# Mutating a nanobody against a bacterial DUF507 family protein

The target, a DUF507 family protein: MRLTEYEISKIVHKVFTTWKAEKLMTPIASEGEILLLLEDLLRKNMQAEDALNLEVQKMVDALVEQSPEEIDQHKMFQLVKKQLIKERKLVI

The starting nanobody, numbered sequentially rather than by an antibody scheme: QVQLQESGGGLVQAGGSLRLSCAASAALSSFLITGWYRQAPGKERAAAAAAVADGGSFAADSVKGRFTISRDNAKNTVYLQMNSLKPEDTAVYYCAAMPSSSASPLYWGQGTQVTVSS

Modelled complex:
Amino acid sequence: MRLTEYEISKIVHKVFTTWKAEKLMTPIASEGEILLLLEDLLRKNMQAEDALNLEVQKMVDALVEQSPEEIDQHKMFQLVKKQLIKERKLVI
Amino acid sequence: QVQLQESGGGLVQAGGSLRLSCAASAALSSFLITGWYRQAPGKERAAAAAAVADGGSFAADSVKGRFTISRDNAKNTVYLQMNSLKPEDTAVYYCAAMPSSSASPLYWGQGTQVTVSS
């Protein structure tokens, strides 16, 4: 699932505001700094998944090279991606 | 360098079965994908069946239901069980493997001839 910059900001702000209101956290930095950090972490996670998808597509392309129509490339993509997430212990 | 060696090819009548073996010089756990390709006379080499390590497998439509890929990690060997063979399955069969750490290069075996007579 891909989030827009606006959706990222809304999610992060709601999470932070809820944590603060419920006294589930004690900030050691400014609220602005914490919000920017959380937005950046979420954005970087989405960018990491995009990079993985590109890498998996290159692997699939190499494997099907001469027979693209005979092989279920969608199934191959999903199996390869799942295995790489597992082997590399990615949080995606 | 990883070495792959195929065996088990030969002549078989249509409707028959063969089991191909591919012995690897490295642990099978070091490969993300292991698979079998084939090259029929006058055609380009094409994927027949492959398996993801610890995962599922996939096969070309032309062999689906007839060919089954499996592995024996203790023997570092990948197998291709070929059933209900047809003359159009006649080809040189190659074992191939893709490392977990890199999408390229694919390692290739030398090939084994399978000939299916009518």

All structures and binding outcomes here are computed predictions, not measurements.

## 1. L32R+A103G

The binder's Leu32, in CDR1, rests against target Met59, Gln83 and Leu84, and its Ala103, in CDR3, also touches Met59. With L32R+A103G, predicted binding goes down.

The mutant cannot be placed reliably on the target, so no contacts explain the drop. Losing nonpolar cover over Met59 is one possibility. The starting sequence remains the working design.

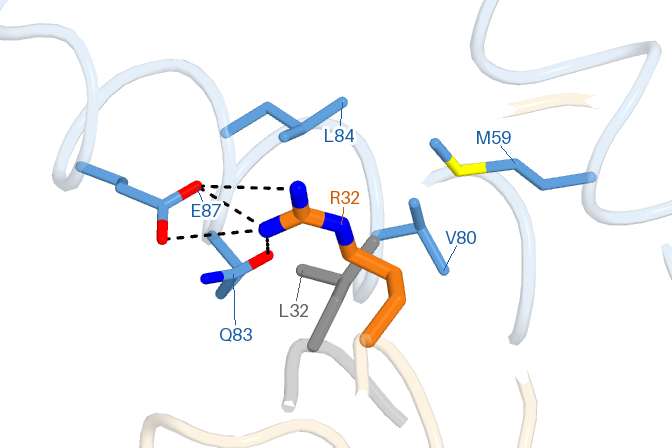
L32R, with the old side chain in gray, the new one in orange, and target Met59, Gln83, Leu84 and their neighbors in blue. Dashes in these pictures mark polar contacts in a single prediction; a bond that most other predictions lack is treated as absent in the text.

## 2. I33S+F58W

Ile33 in CDR1 touches target Leu63 and Val80, while Phe58 in CDR2 lies against target Met76 and Leu79. With I33S+F58W, the binder is predicted to bind far less tightly.

No trustworthy complex emerges. Serine may be too polar for this greasy surface, tryptophan may be too large, or both.

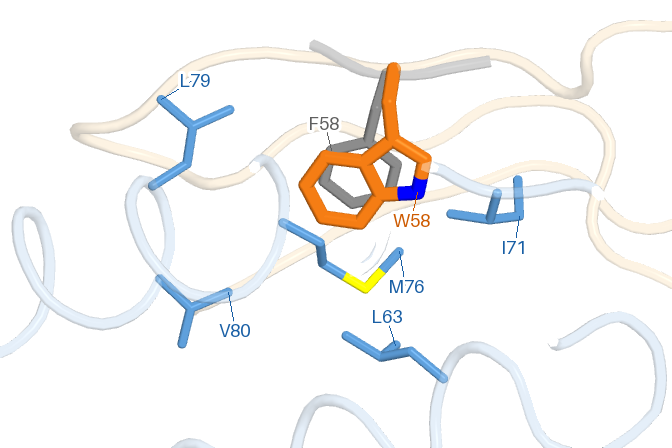
F58W, with the mutant laid onto the earlier design's pose, near target Ile71, Met76 and Leu79.

## 3. F58V+A103P

This mutant changes binder Phe58, which contacts target Met76 and Leu79, and binder Ala103, which contacts target Met59. It is predicted to engage the target far more strongly and becomes the working design.

Val58 keeps the old partners and adds target Ile71 and Lys75. Pro103 makes no lasting contact, while the backbone of binder Asp54 gains a hydrogen bond to target Gln83. The smaller valine may let CDR2 settle closer, and proline may stiffen CDR3, but their contributions cannot be separated.

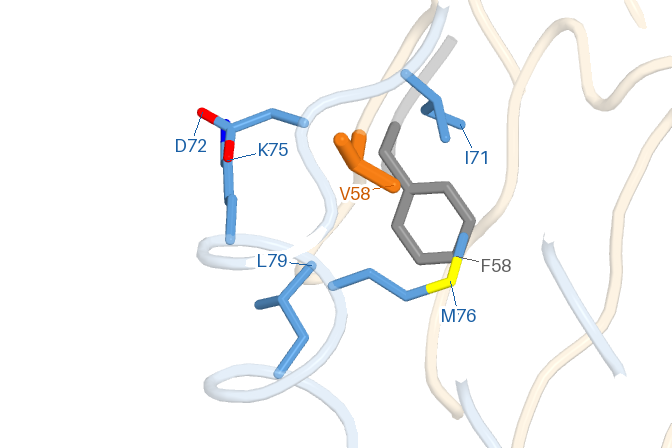
F58V among target Ile71, Lys75, Met76 and Leu79.

## 4. S100R+S104F

In CDR3, Ser100 hydrogen-bonds to target Glu87, and Ser104 only grazes target Met59. The pair is computed to be roughly affinity-preserving and is not adopted.

Arg100 forms a salt bridge with Glu87, and Phe104 lies against target Glu55 and Met59. The added contacts bring no clear benefit, perhaps because immobilizing arginine and stripping water from the charges costs as much as is gained.

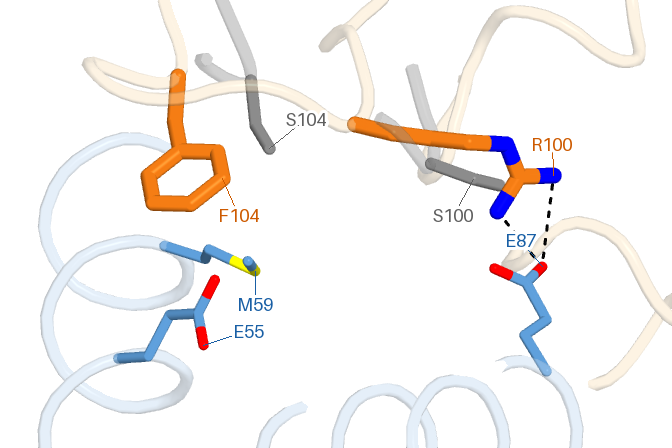
S100R+S104F beside target Glu55, Met59 and Glu87.

## 5. M98E+S100P

Met98 in CDR3 sits against target Met59 and Leu63, and nearby Ser100 bonds to target Glu87. With these mutations, modelled binding falls.

Glu98 keeps Met59 but loses Leu63, and the Pro100 backbone hydrogen-bonds to target Arg88. Framework contacts with target Glu65 and Gln66 disappear. A carboxylate probably suits this nonpolar patch poorly, although the proline may also distort the loop.

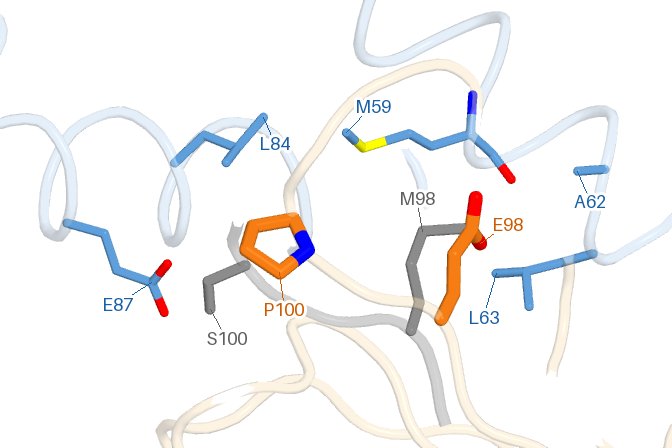
M98E+S100P with target Met59, Leu63 and Glu87.

## 6. L32R+D54S

Binder Leu32 touches target Met59, Gln83 and Leu84. Asp54 in CDR2 leans on Gln83 and bonds to it through the backbone. With L32R+D54S, the binder is expected to bind about as tightly, so the working design stands.

Arg32 retains Met59 and Leu84 and forms a salt bridge with target Glu87, while Ser54 adds a side-chain hydrogen bond to Gln83. However, Arg32 approaches the like charge of target Arg88, and binder Ser100 loses its bond to Glu87. Gains and costs plausibly cancel.

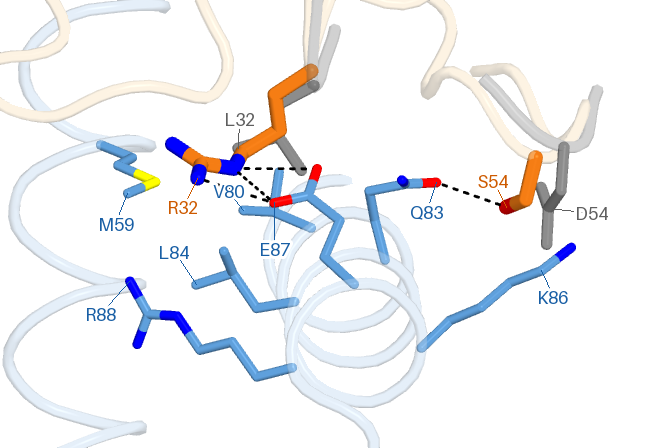
L32R+D54S near target Met59, Gln83, Leu84, Glu87 and Arg88.

## 7. I33E+V52W

In the working design, Ile33 touches target Leu63, and Val52 in CDR2 touches target Leu79 and Gln83. The mutant is predicted to engage the target less strongly.

Glu33 still meets Leu63, and Trp52 spreads over target Met76, Leu79 and Val80. Binder Leu32 loses target Met59, and framework contacts rearrange. A charge beside leucine is probably costly, and the large indole may push the binder out of position.

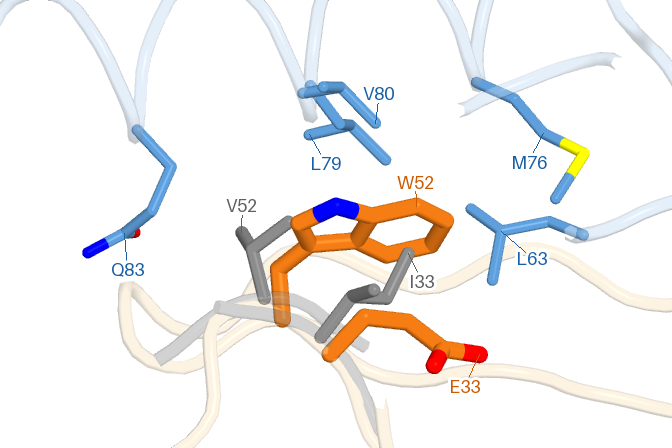
I33E+V52W against target Leu63, Met76, Leu79 and Val80.

## 8. L32V+G56Y

Binder Leu32 contacts target Met59, Gln83 and Leu84, whereas Gly56 in CDR2 just brushes target Leu79. The combination is computed to be strongly affinity-lowering.

Val32 keeps those partners and adds target Val80, and Tyr56 rests on Leu79. Elsewhere, binder Ser57 loses its backbone hydrogen bond to target Lys75, and binder Arg45 and Trp108 let go of target Glu65. Glycine may permit a loop shape or close approach that tyrosine cannot, though the shorter valine could share the blame.

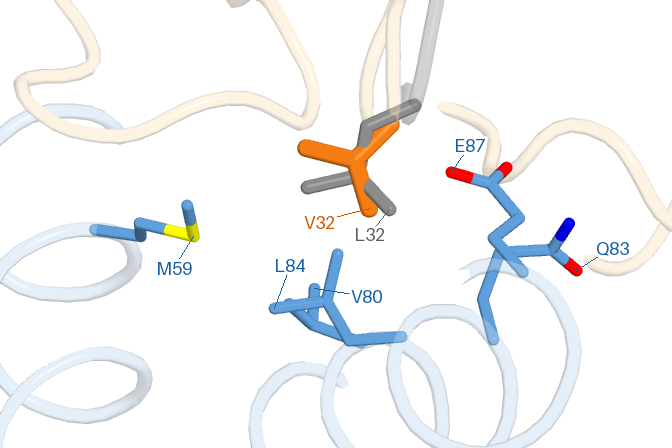
L32V with target Met59, Val80, Gln83 and Leu84.

## 9. V52A+D54A

Binder Val52 touches target Leu79 and Gln83, and binder Asp54 also holds Gln83. When both become alanine, predicted binding stays about level, and neither mutation is kept.

Ala52 reaches the same partners. Ala54 retains the backbone bond to Gln83 and touches target Lys86. Binder Ser57 loses its bond to target Lys75, but binder Ile33 and Ala50 gain nonpolar contacts. Neither original side chain seems essential.

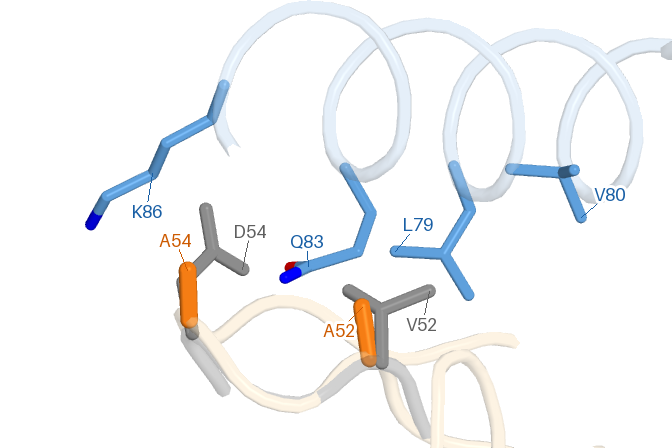
V52A+D54A beside target Leu79, Gln83 and Lys86.

## 10. V52I+G56L

Binder Val52 lies against target Leu79 and Gln83, with binder Gly56 at the fringe of Leu79. With V52I+G56L, the binder is predicted to hold the target far less tightly.

Its placement is too uncertain to read contacts from. Valine to isoleucine is a modest change, so suspicion falls on replacing Gly56, as in mutant 8, although neither mutant isolates it.

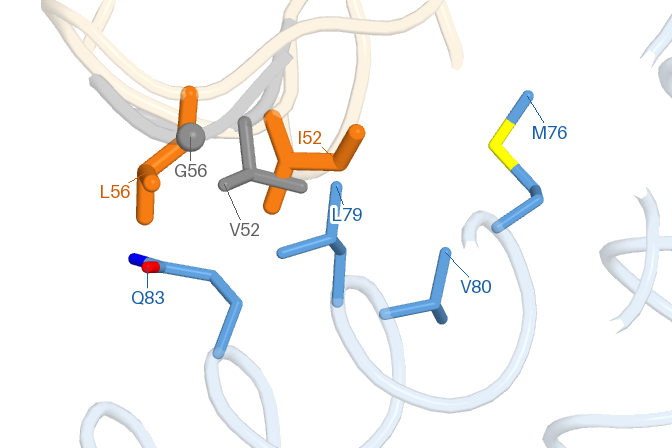
V52I+G56L near target Met76, Leu79, Val80 and Gln83.

## 11. A53P+S57Y

In CDR2, Ala53 lightly touches target Gln83 and Glu87, and Ser57 makes a backbone hydrogen bond to target Lys75. The mutant is modelled as roughly affinity-preserving and is set aside.

Tyr57 keeps that bond, which does not require a serine side chain. Pro53 settles against Gln83, while binder Asp54 loses its backbone bond there, possibly an even trade.

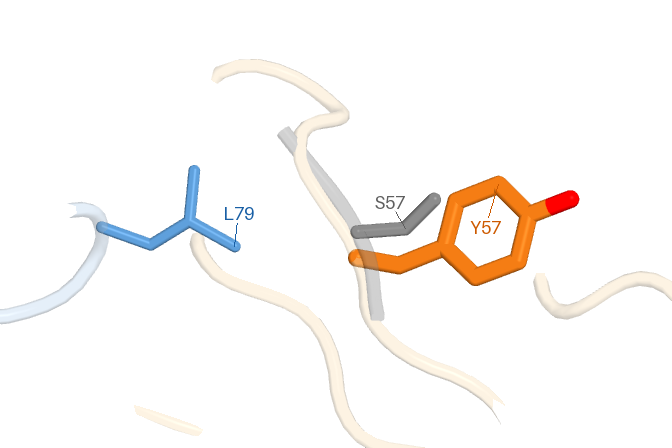
S57Y beside target Leu79.

## 12. L32H+G56W

Binder Leu32 nestles among target Met59, Gln83 and Leu84, and binder Gly56 scarcely reaches target Leu79. With L32H+G56W, predicted binding drops sharply.

There is no dependable bound structure to explain why. Histidine may fit poorly at position 32, but tyrosine, leucine and tryptophan at position 56 have now each accompanied a large loss, which suggests that bulk is unwelcome there.

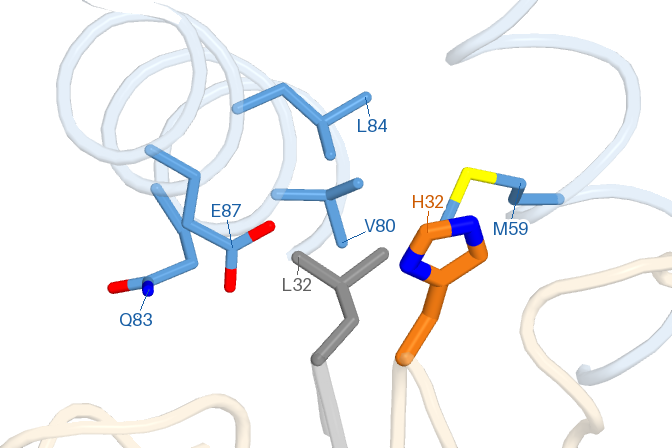
L32H among target Met59, Gln83 and Leu84.

## 13. A53G+V58F

Binder Ala53 skims target Gln83 and Glu87. Binder Val58, here returned to phenylalanine, contacts target Ile71, Lys75, Met76 and Leu79. With both mutations, the binder is expected to bind less tightly.

Phe58 reaches only Ile71 and Met76, Gly53 hardly meets Gln83, and binder Asp54 loses its backbone bond to Gln83. This partly reverses mutant 3 and supports a better fit for valine, though the new glycine may also loosen CDR2.

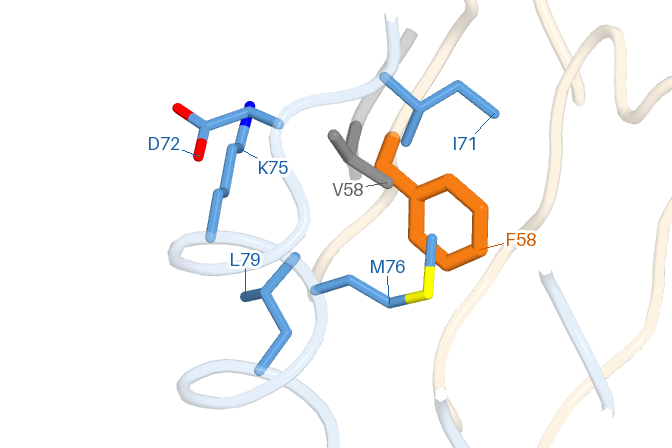
V58F with target Ile71, Lys75, Met76 and Leu79.

## 14. I33V+S104F

Binder Ile33 rests on target Leu63, and binder Ser104 makes only glancing contact with target Met59. The mutant is predicted to engage the target more strongly and becomes the working design.

Val33 keeps Leu63, while Phe104 covers target Lys58, Met59 and Ala62. Binder Pro103 now touches Met59, and binder Ala47 and Val52 gain target Ile71 and Val80, respectively. An aromatic ring covering the helix is a plausible benefit. Yet S104F gives no net gain in mutant 4, where the ring sits differently, so the accompanying mutation probably matters.

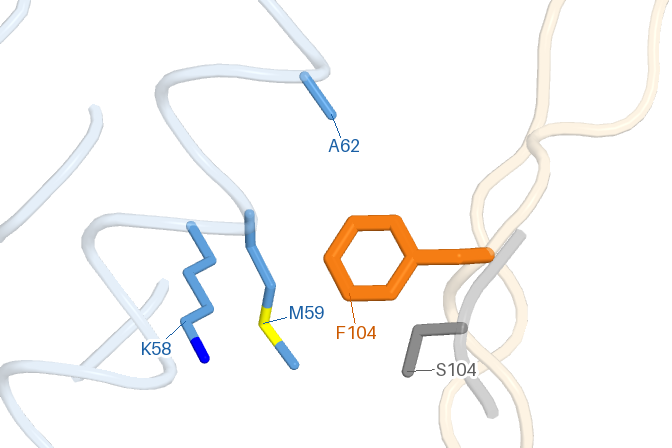
S104F against target Lys58, Met59 and Ala62.

## 15. L32I+M98Y

Binder Leu32 touches target Met59, Gln83 and Leu84, and binder Met98 touches target Met59 and Leu63. This pair of mutations is computed to be affinity-lowering.

Both new residues keep the same partners, but binder Pro103 and Phe104 lose Met59, and Phe104 also loses target Lys58. The stiffer side chains may crowd Met59 and displace that part of CDR3.

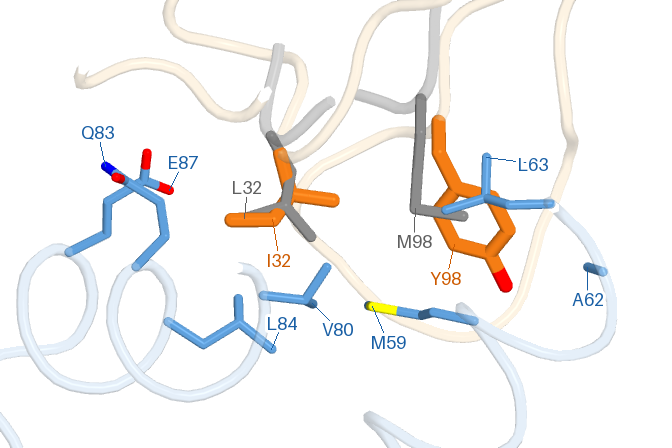
L32I+M98Y around target Met59, Leu63, Gln83 and Leu84.

## 16. A53S+D54E

Binder Ala53 lies at the edge of target Gln83 and Glu87, and binder Asp54 contacts Gln83, including through a backbone bond. With A53S+D54E, predicted binding is about unchanged, and the working design stays.

Ser53 hydrogen-bonds to Gln83 and Glu87, while Glu54 behaves like the aspartate. The new bonds probably replace similar ones to water and so add little.

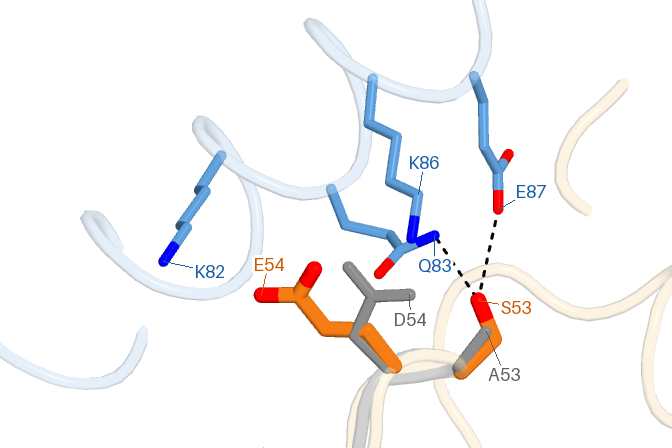
A53S+D54E near target Lys82, Gln83, Lys86 and Glu87.

## 17. V33P+S57P

Binder Val33 contacts target Leu63, and the backbone of binder Ser57 bonds to target Lys75. With V33P+S57P, the binder is predicted to bind far less tightly.

No reliable binding arrangement is found. Proline lacks an amide hydrogen and restricts backbone angles, so either mutation could deform its loop.

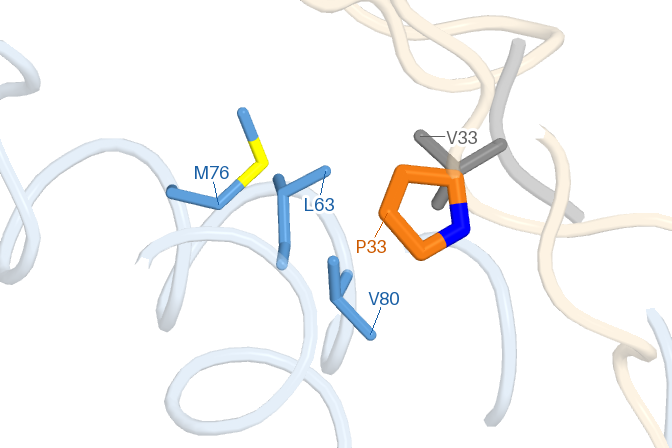
V33P beside target Leu63, Met76 and Val80.

## What the target wants from a binder

The best design is mutant 14, which carries I33V+F58V+A103P+S104F. It is predicted to bind far better than the start, with moderate confidence in the modelled interface.

Its sequence: QVQLQESGGGLVQAGGSLRLSCAASAALSSFLVTGWYRQAPGKERAAAAAAVADGGSVAADSVKGRFTISRDNAKNTVYLQMNSLKPEDTAVYYCAAMPSSSPFPLYWGQGTQVTVSS

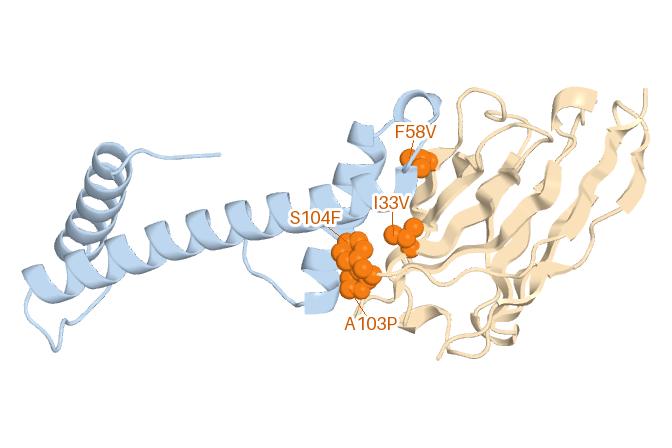
The final complex, with the target in pale blue, the binder in pale orange and the side chains that differ from the start as orange spheres.

The predictions favor well-fitted nonpolar side chains over the target's helices. Binder Leu32, Val33 and Met98, joined by Pro103 and an aromatic Phe104, cover the patch around target Met59 and Leu63. Compact residues at binder positions 52 and 58 suit the surface running from target Ile71 through Met76 to Val80.

Polar contacts border this core. Binder Asp54 and Ser57 use their backbones to hold target Gln83 and Lys75, and they tolerate several side chains, while binder Ser100 bonds to target Glu87. In the framework, which these mutations leave untested, Tyr37 bonds to the backbone of target Leu63, and Asp61 and Ser62 bond to target Glu70. Extra hydrogen bonds or salt bridges near Gln83 and Glu87 bring no clear predicted gain.

The predictions favor keeping binder Gly56 and avoiding large rings at 52, 58 and 98, polar or acidic residues at 33 and 98, and prolines at 33 and 57. Because every mutant carries a pair of mutations, each of these single-position preferences remains an inference.